Nanobody mutations against a cyanobacterial DNA polymerase beta domain-containing protein

Target, a DNA polymerase beta domain-containing protein from Cyanophyceae (possibly one domain of it): MDLSSDILITRLREHAPIWSERFGVRSLRMFGSWARGTATPGSDVDLLVEFEGPATARRFYGLQLFLEDLLQQPIDLVTERALREELRSSVEADAITL

Starting nanobody (VHH): QVQLVESGGGLVQAGGSLRLSCAASGRSISRFNMGWFRQAPGKERESVAAIDGLTGSTHYADSVKGRFTISRDNSKNTVYLQMNSLKPEDTAVYYCAAGSPLSEADGFNPRYWGQGTQVTVSS

Residues were numbered sequentially along each chain, without an antibody numbering scheme. Every structure and outcome here was computed, and none was measured.

The site on the target combined a strand carrying Asp76 and Val78, a helix carrying Phe60 and Tyr61, and loops carrying Phe31, Asp44 and Arg84. The starting nanobody reached it mainly through CDR3, whose residues 101 to 104 lay against the target's Ala82 and Arg84. Further along CDR3, Asn109 and Pro110 met the helix, and Arg111 paired with target Asp44. Asn33 of CDR1 and Asp52 and Leu54 of CDR2 also contacted Arg84. Each candidate was made from the baseline, the best design up to that point, and compared with it.

Candidate 1. Leu54Ile in CDR2 and Glu104Gln in CDR3 gave a better predicted binder. Ile54 rested on target Arg84 as leucine had. Glu104 had sat near the target's Glu86, and glutamine removed that pairing of negative charges while keeping the backbone hydrogen bond to target Ala82. Relief of repulsion was a plausible explanation, although the mutations were not tested separately. Both entered the baseline.

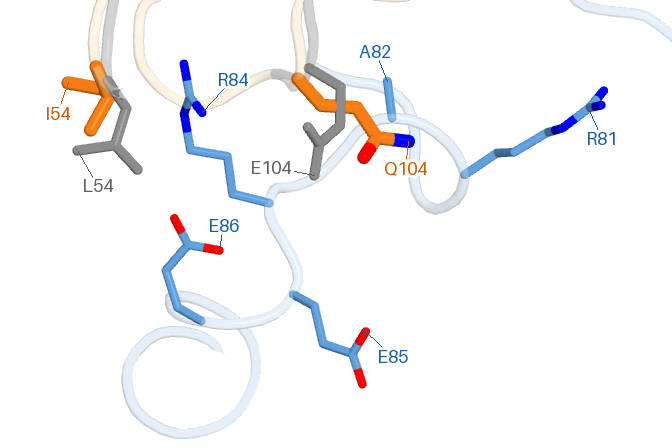
Glu104Gln and Leu54Ile near target Ala82, Arg84 and Glu86, with old side chains gray, new ones orange and target residues blue. Here and below, any dashes link polar atoms that lie close in one sampled model; the discussion ignores those that don't recur across predictions.

Candidate 2. With Gln104Pro and Asn109Glu, both in CDR3, predicted binding was much weaker. Proline has no backbone NH to donate, and the hydrogen bond from position 104 to target Ala82 disappeared. Asn109 had lain against target Phe60, whereas the charged Glu109 only grazed Ala82. The nanobody's Asn33 also lost its bond to target Arg84. Either mutation could have been responsible, and neither was kept.

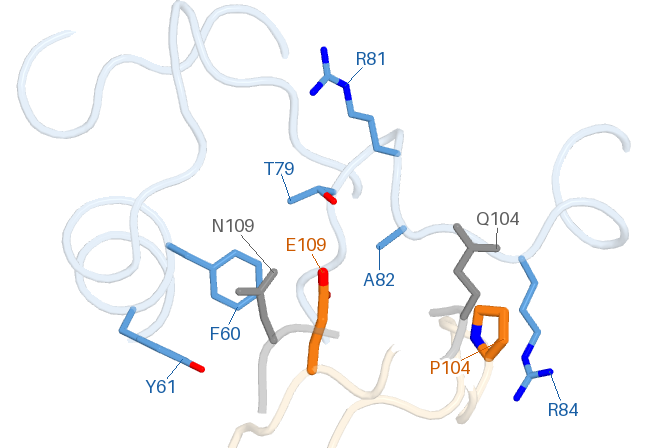
Asn109Glu and Gln104Pro with target Phe60, Tyr61, Ala82 and Arg84.

Candidate 3. Pro101Leu and Pro110Ile in CDR3 ranked higher. Leu101 preserved the backbone hydrogen bond to target Arg84. Ile110 kept the backbone bond to target Tyr61, added one to Gln64 and settled against Tyr61. Nearby, the nanobody's Phe108 gained a backbone bond to Tyr61, and Asn109 reached target Val78. Removing the rigid prolines may have let the loop fit the helix more closely. This pair joined the baseline.

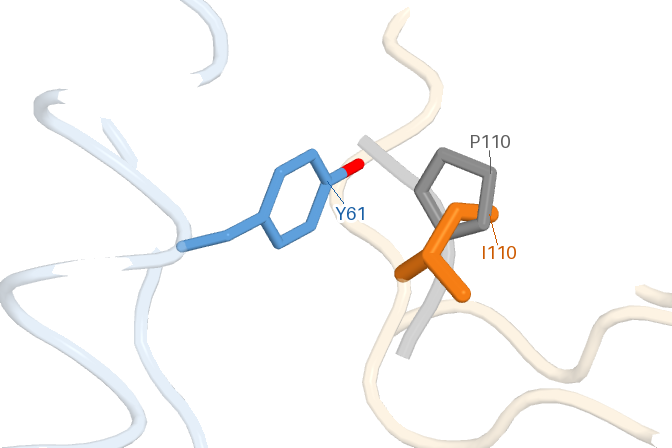
Pro110Ile beside target Tyr61.

Candidate 4. Leu102Thr with Arg111Thr made a far poorer predicted binder. Leu102 had nestled against the target's Phe31, Asp76 and Val78; the smaller threonine hydrogen-bonded to Asp76 and touched Phe31 and Leu87 but left Val78. Arg111 had formed salt bridges with target Asp44 and Asp76 and a hydrogen bond to the Ile75 backbone, none of which Thr111 replaced. Leaving that acidic patch without its partner probably mattered. The baseline stood.

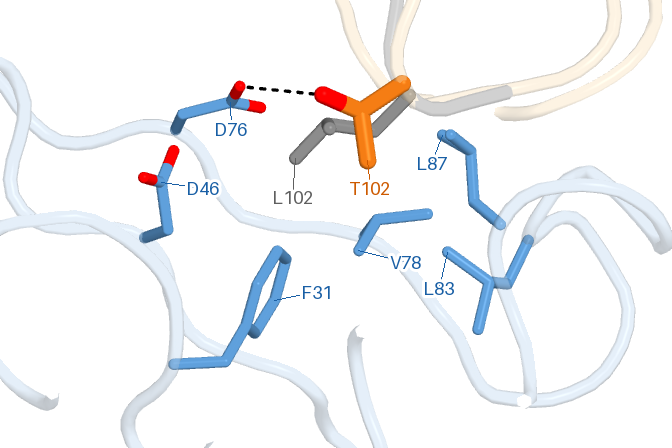
Leu102Thr among target Phe31, Asp76, Val78 and Leu87.

Candidate 5. The combination of Asn109Trp and Arg111Lys was expected to reduce affinity. Tryptophan spread across the target's Ala55, Thr56, Phe60, Tyr61 and Thr79, though it no longer touched Val78. Lys111 still bonded to the target's Ile75 backbone but lost the salt bridges to Asp44 and Asp76. The broader contact at 109 apparently could not offset the losses, and the candidate was set aside.

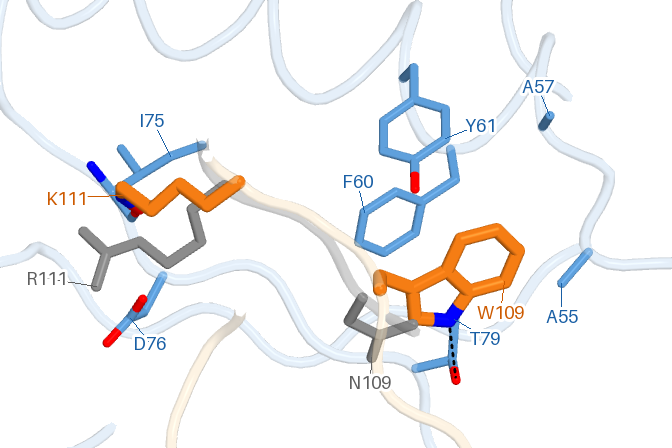
Asn109Trp and Arg111Lys with target Phe60, Tyr61, Ile75, Asp76 and Thr79.

Candidate 6. Asn109Ile and Ile110Val together were predicted to be harmless, ranking about level with the baseline. Ile109 covered target Phe60 and Val78 but could not repeat asparagine's hydrogen bond to the Thr79 backbone. The shorter Val110 made only glancing contact with target Tyr61, and the backbone bonds to the helix were gone. A better hydrophobic match at 109 may have balanced a looser fit at 110. The baseline did not change.

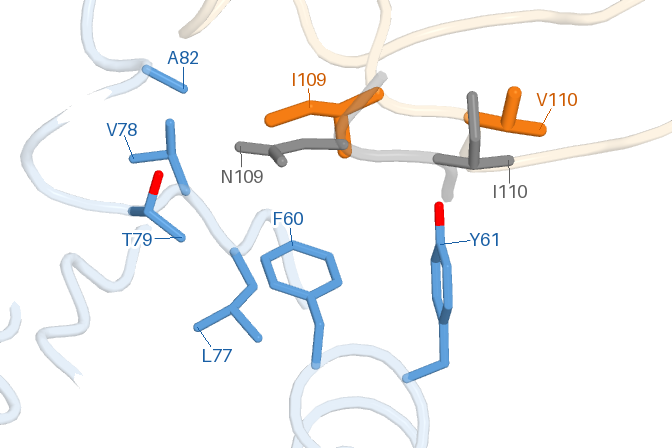
Asn109Ile and Ile110Val near target Phe60, Tyr61, Val78 and Thr79.

Candidate 7. Gly99Thr and Ser103Thr, both in CDR3, ranked lower. Position 99 had no stable contact with the target before or after. Thr103, like serine, lay on target Ala82 and made a backbone hydrogen bond to Arg84. The only loss was the bond from the nanobody's Ile110 to target Gln64, so the contacts explained little. Neither mutation was retained.

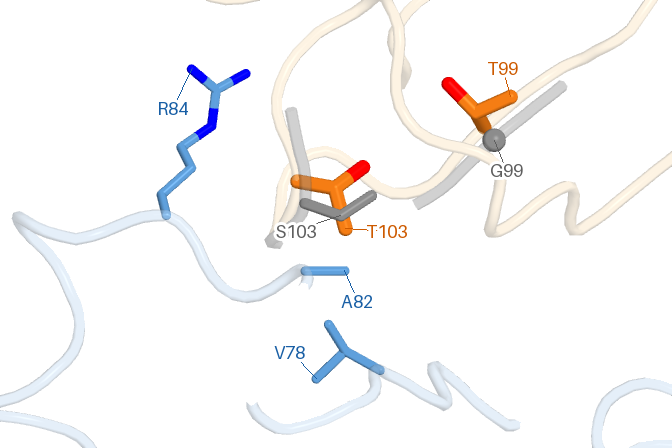
Ser103Thr and Gly99Thr with target Val78, Ala82 and Arg84.

Candidate 8. Asn33Asp in CDR1, paired with Asn109Glu, was predicted to be very harmful. Asp33 turned a hydrogen bond with target Arg84 into a salt bridge, which looked favorable in isolation. Glu109 touched target Phe60 and Ala82 but gave up Val78 and the bond to Thr79. As in candidate 2, a carboxylate beside this hydrophobic surface was a likely liability. The pair was dropped.

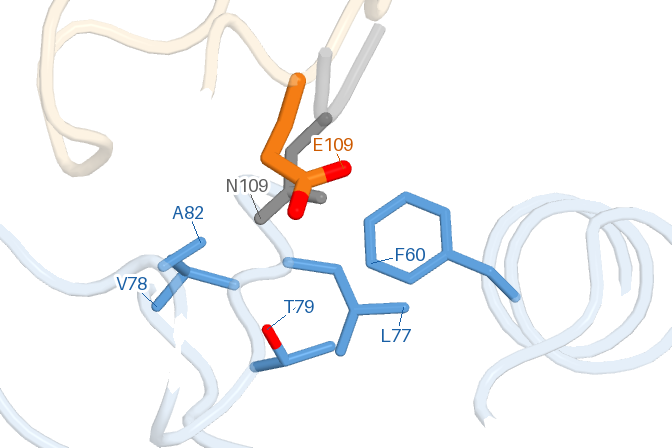
Asn109Glu beside target Phe60, Val78, Thr79 and Ala82.

Candidate 9. Predicted binding became far weaker with Ser103Glu and Arg111Tyr. The complex could not be modelled reliably, so there were no new contacts to interpret. Tyrosine lacked the charge that had paired Arg111 with target Asp44 and Asp76, and glutamate put a larger, charged group where serine had met Ala82. Both were possible causes, and the baseline remained.

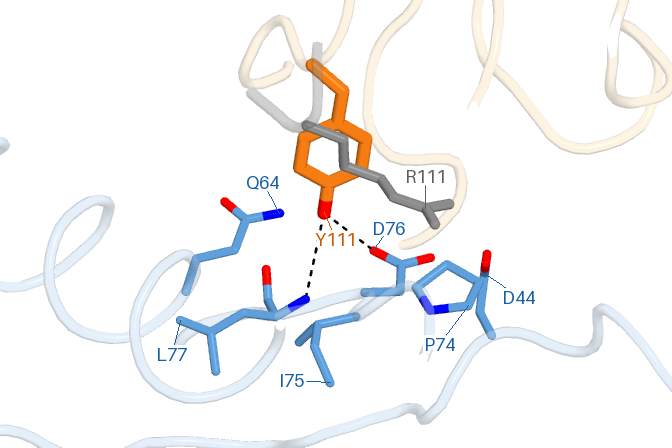
Arg111Tyr with target Asp44, Ile75 and Asp76.

Candidate 10. Phe32Tyr in CDR1 with Ser103Thr yielded a poorer predicted binder. Neither aromatic residue at 32 engaged the target consistently, and Thr103 again reproduced serine's contacts. Elsewhere, the nanobody's Arg27 and Asn109 gained hydrogen bonds to the target backbone, but Asn109 left target Val78, and Phe108 and Ile110 loosened their hold on Tyr61. Since candidate 7 shared Thr103, its branched side chain may have disturbed the loop. Both mutations were discarded.

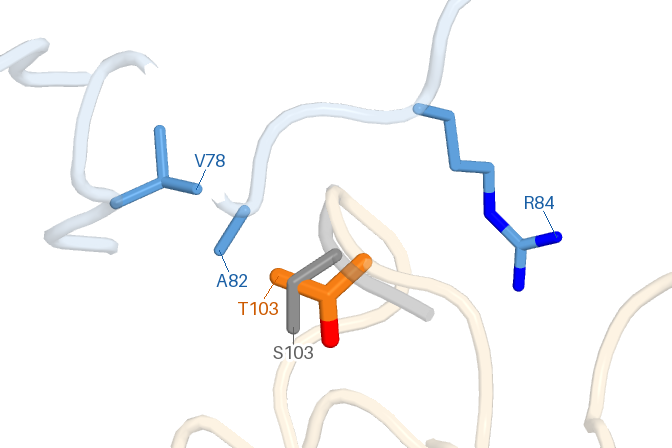
Ser103Thr next to target Val78, Ala82 and Arg84.

Candidate 11. Asn33Gly and Asn109Ser ranked far below the baseline. Glycine had no side chain to bond with target Arg84, and serine no longer held Phe60, Val78 or Thr79. The backbone bonds from the nanobody's Phe108 and Ile110 to the target helix vanished too. Trimming both residues seemed to remove support from two parts of the site at once, and neither change was kept.

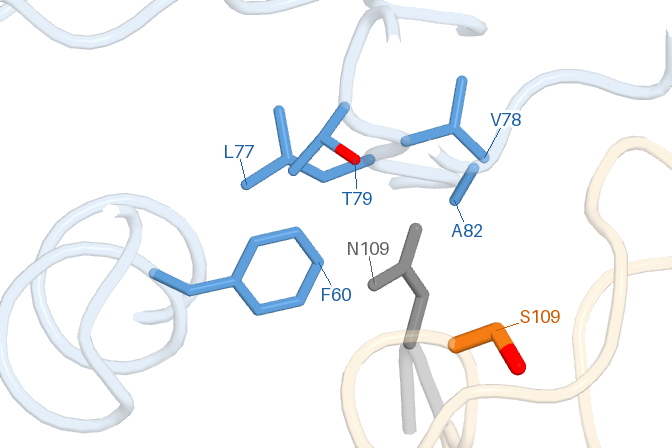
Asn109Ser with target Phe60, Val78 and Thr79.

Candidate 12. Ser103Tyr plus Gln104Glu was expected to reduce affinity sharply. Tyr103 added contact with target Val78 and a hydrogen bond to the Leu77 backbone, but the nanobody's Asn109 lost both Phe60 and Val78, suggesting that the ring competed for the same space. Glu104 restored the negative charge near target Glu86 that candidate 1 had removed. The baseline was left as it was.

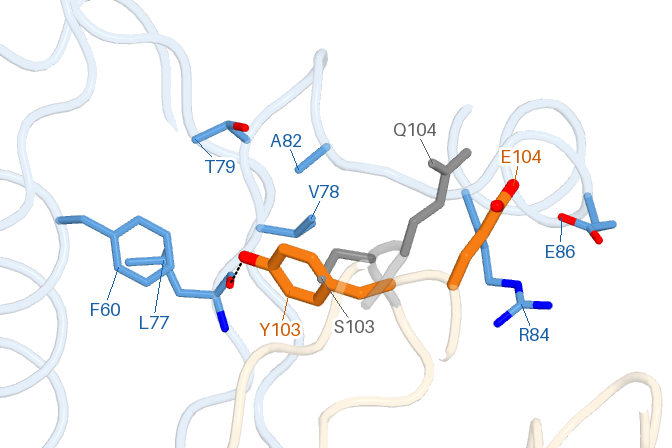
Ser103Tyr and Gln104Glu near target Phe60, Leu77, Val78 and Glu86.

Candidate 13. For Leu102Ile and Gln104Tyr, predicted binding was weaker. Ile102 kept leucine's contacts and added target Leu87. Tyr104 lay along target residues 82 to 84 and bonded to the backbone of Ala82 and Glu85. However, the nanobody's Arg27 lost a salt bridge to target Asp44, Asn109 left Val78, and Arg111 sat less closely on Asp76. The local gains may have cost the fit elsewhere, and the pair was not adopted.

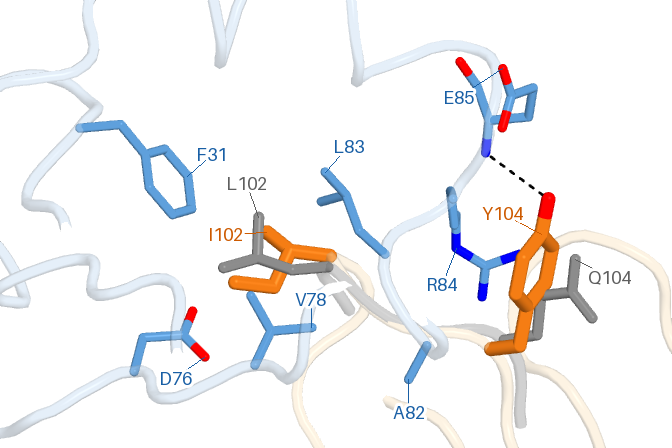
Leu102Ile and Gln104Tyr with target Phe31, Val78, Ala82, Arg84 and Glu85.

Candidate 14. Ser100Asp and Ile110Ala in CDR3 produced a much poorer predicted binder. No dependable binding pose emerged. Ser100 had hydrogen-bonded to target Asp76, so an aspartate there would probably have faced a like charge, while alanine removed most of the side chain that had rested on target Tyr61. The baseline was retained.

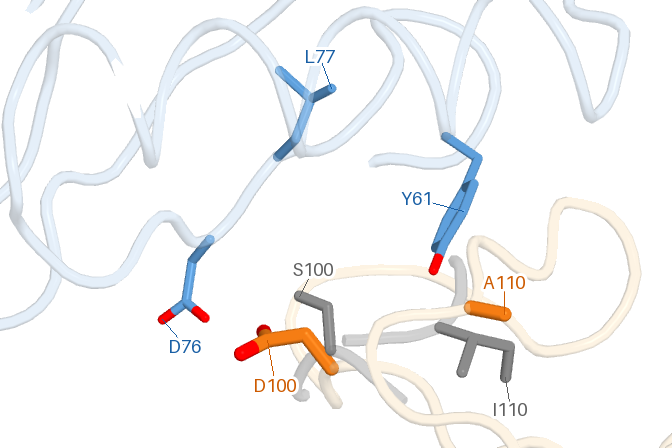
Ile110Ala and Ser100Asp with target Tyr61, Asp76 and Leu77.

Candidate 15. A candidate carrying Ser103Met and Arg111His ranked much lower. Met103 made the same contacts as serine. His111 touched and hydrogen-bonded to target Asp76, but the salt bridges and the bond to Ile75 were lost, as were some backbone bonds to the target helix. Histidine, shorter and mostly neutral, appeared to be an inadequate partner for the acidic patch. Neither mutation went forward.

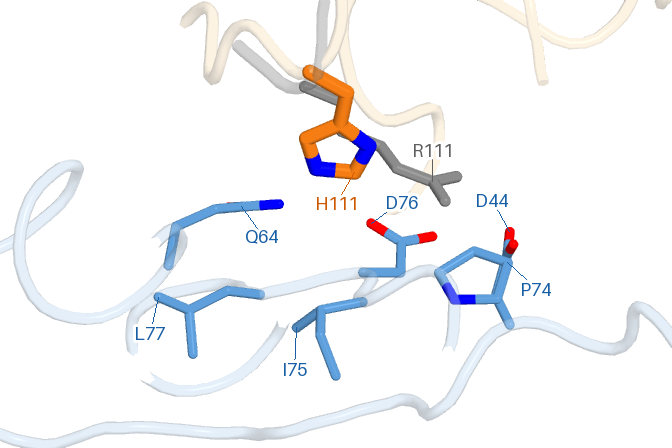
Arg111His beside target Asp44, Ile75 and Asp76.

Candidate 16. Arg31Gln in CDR1 and Arg111Lys were predicted to be strongly harmful. The nanobody's residue 31 had no persistent target contact in either form. Lys111 kept a salt bridge to target Asp44 but lost the one to Asp76 and the bond to Ile75. Together with candidate 5, this suggested that lysine's single amino group could not span the partners reached by arginine's broad guanidinium. The contacts did not explain the larger drop here. The baseline held.

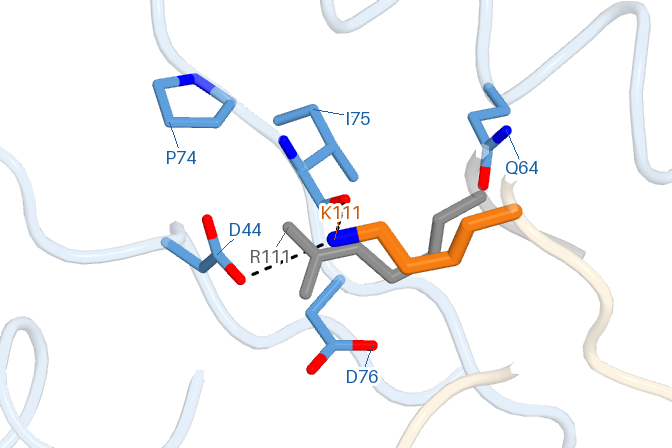
Arg111Lys with target Asp44, Ile75 and Asp76.

Candidate 17. Ala105Leu and Asn109Leu in CDR3 were expected to enhance affinity. Position 105 made no lasting target contact with either side chain. Leu109 gave up the hydrogen bond to target Thr79 but covered Phe60, Val78 and Ala82 together, while the nanobody's Phe108 lost its bond to Tyr61. Matching a nonpolar side chain to this nonpolar surface was the likeliest reason, though an indirect effect of Leu105 remained possible. Both became part of the baseline.

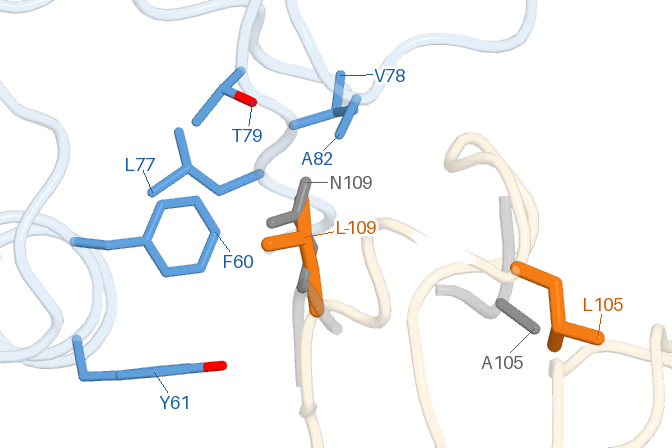
Asn109Leu and Ala105Leu near target Phe60, Val78, Thr79 and Ala82.

Candidate 18. Leu101Glu with Leu109Ile ranked below the baseline. Glu101 kept the backbone bond to target Arg84 and added one to Asp76, but brought a negative charge close to Asp44 and Asp76. Ile109 retained target Phe60 and Val78 without reaching Ala82, and the nanobody's Ile110 lost its bond to Gln64. Repulsion and reduced packing could both have contributed. Neither mutation was kept.

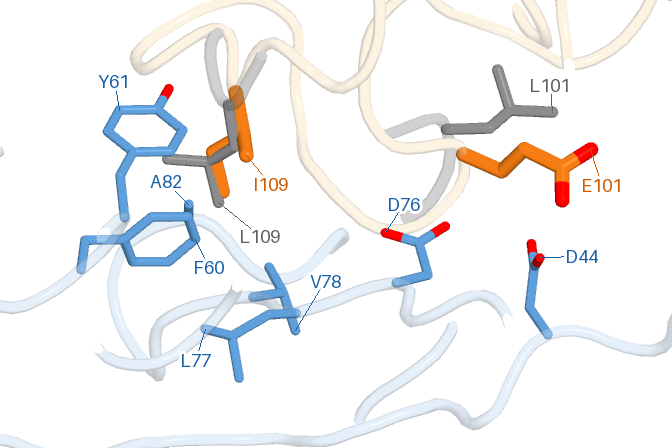
Leu109Ile and Leu101Glu with target Asp44, Phe60, Asp76, Val78 and Ala82.

The best design was candidate 17, which carried Leu54Ile, Pro101Leu, Glu104Gln, Ala105Leu, Asn109Leu and Pro110Ile. It ranked far above the starting nanobody, and its interface was predicted with confidence.

Final nanobody: QVQLVESGGGLVQAGGSLRLSCAASGRSISRFNMGWFRQAPGKERESVAAIDGITGSTHYADSVKGRFTISRDNSKNTVYLQMNSLKPEDTAVYYCAAGSLLSQLDGFLIRYWGQGTQVTVSS

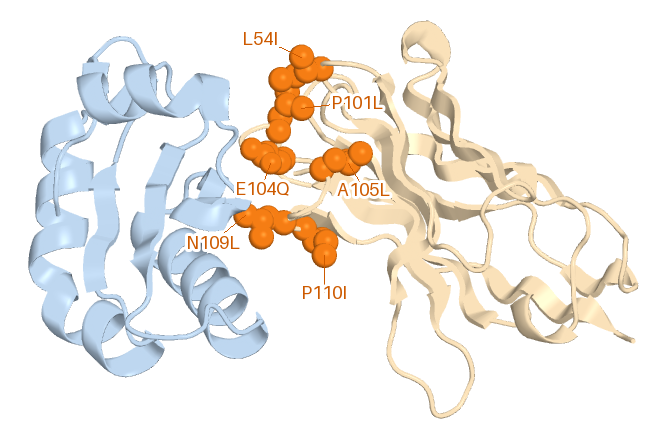
The whole final complex, with the target pale blue, the nanobody pale orange and the side chains that differ from the start as orange spheres.

Because mutations came in pairs, the preferences of individual positions remained inferences. The predictions favored a CDR3 that answered the target's acidic Asp44 and Asp76 with arginine at 111 and a small, neutral hydrogen-bonding serine at 100. They favored aliphatic side chains on the nonpolar surfaces: Leu102 against target Phe31, Val78 and Leu87, Leu109 against Phe60, Val78 and Ala82, and Ile110 against Tyr61. Nanobody residues 101 to 104 supplied backbone hydrogen bonds to target Ala82 and Arg84, with serine preferred at 103 and neutral glutamine at 104. Asn33, Asp52 and Ile54 completed the contacts around Arg84.

The predictions argued against acidic residues at nanobody positions 100, 101, 104 and 109, which faced either target carboxylates or a hydrophobic patch. They also disfavored proline at 104, anything larger than serine at 103, and every replacement tried for Arg111, even lysine. Large aromatic residues added local contacts, but only in candidates that ranked lower and lost contacts elsewhere.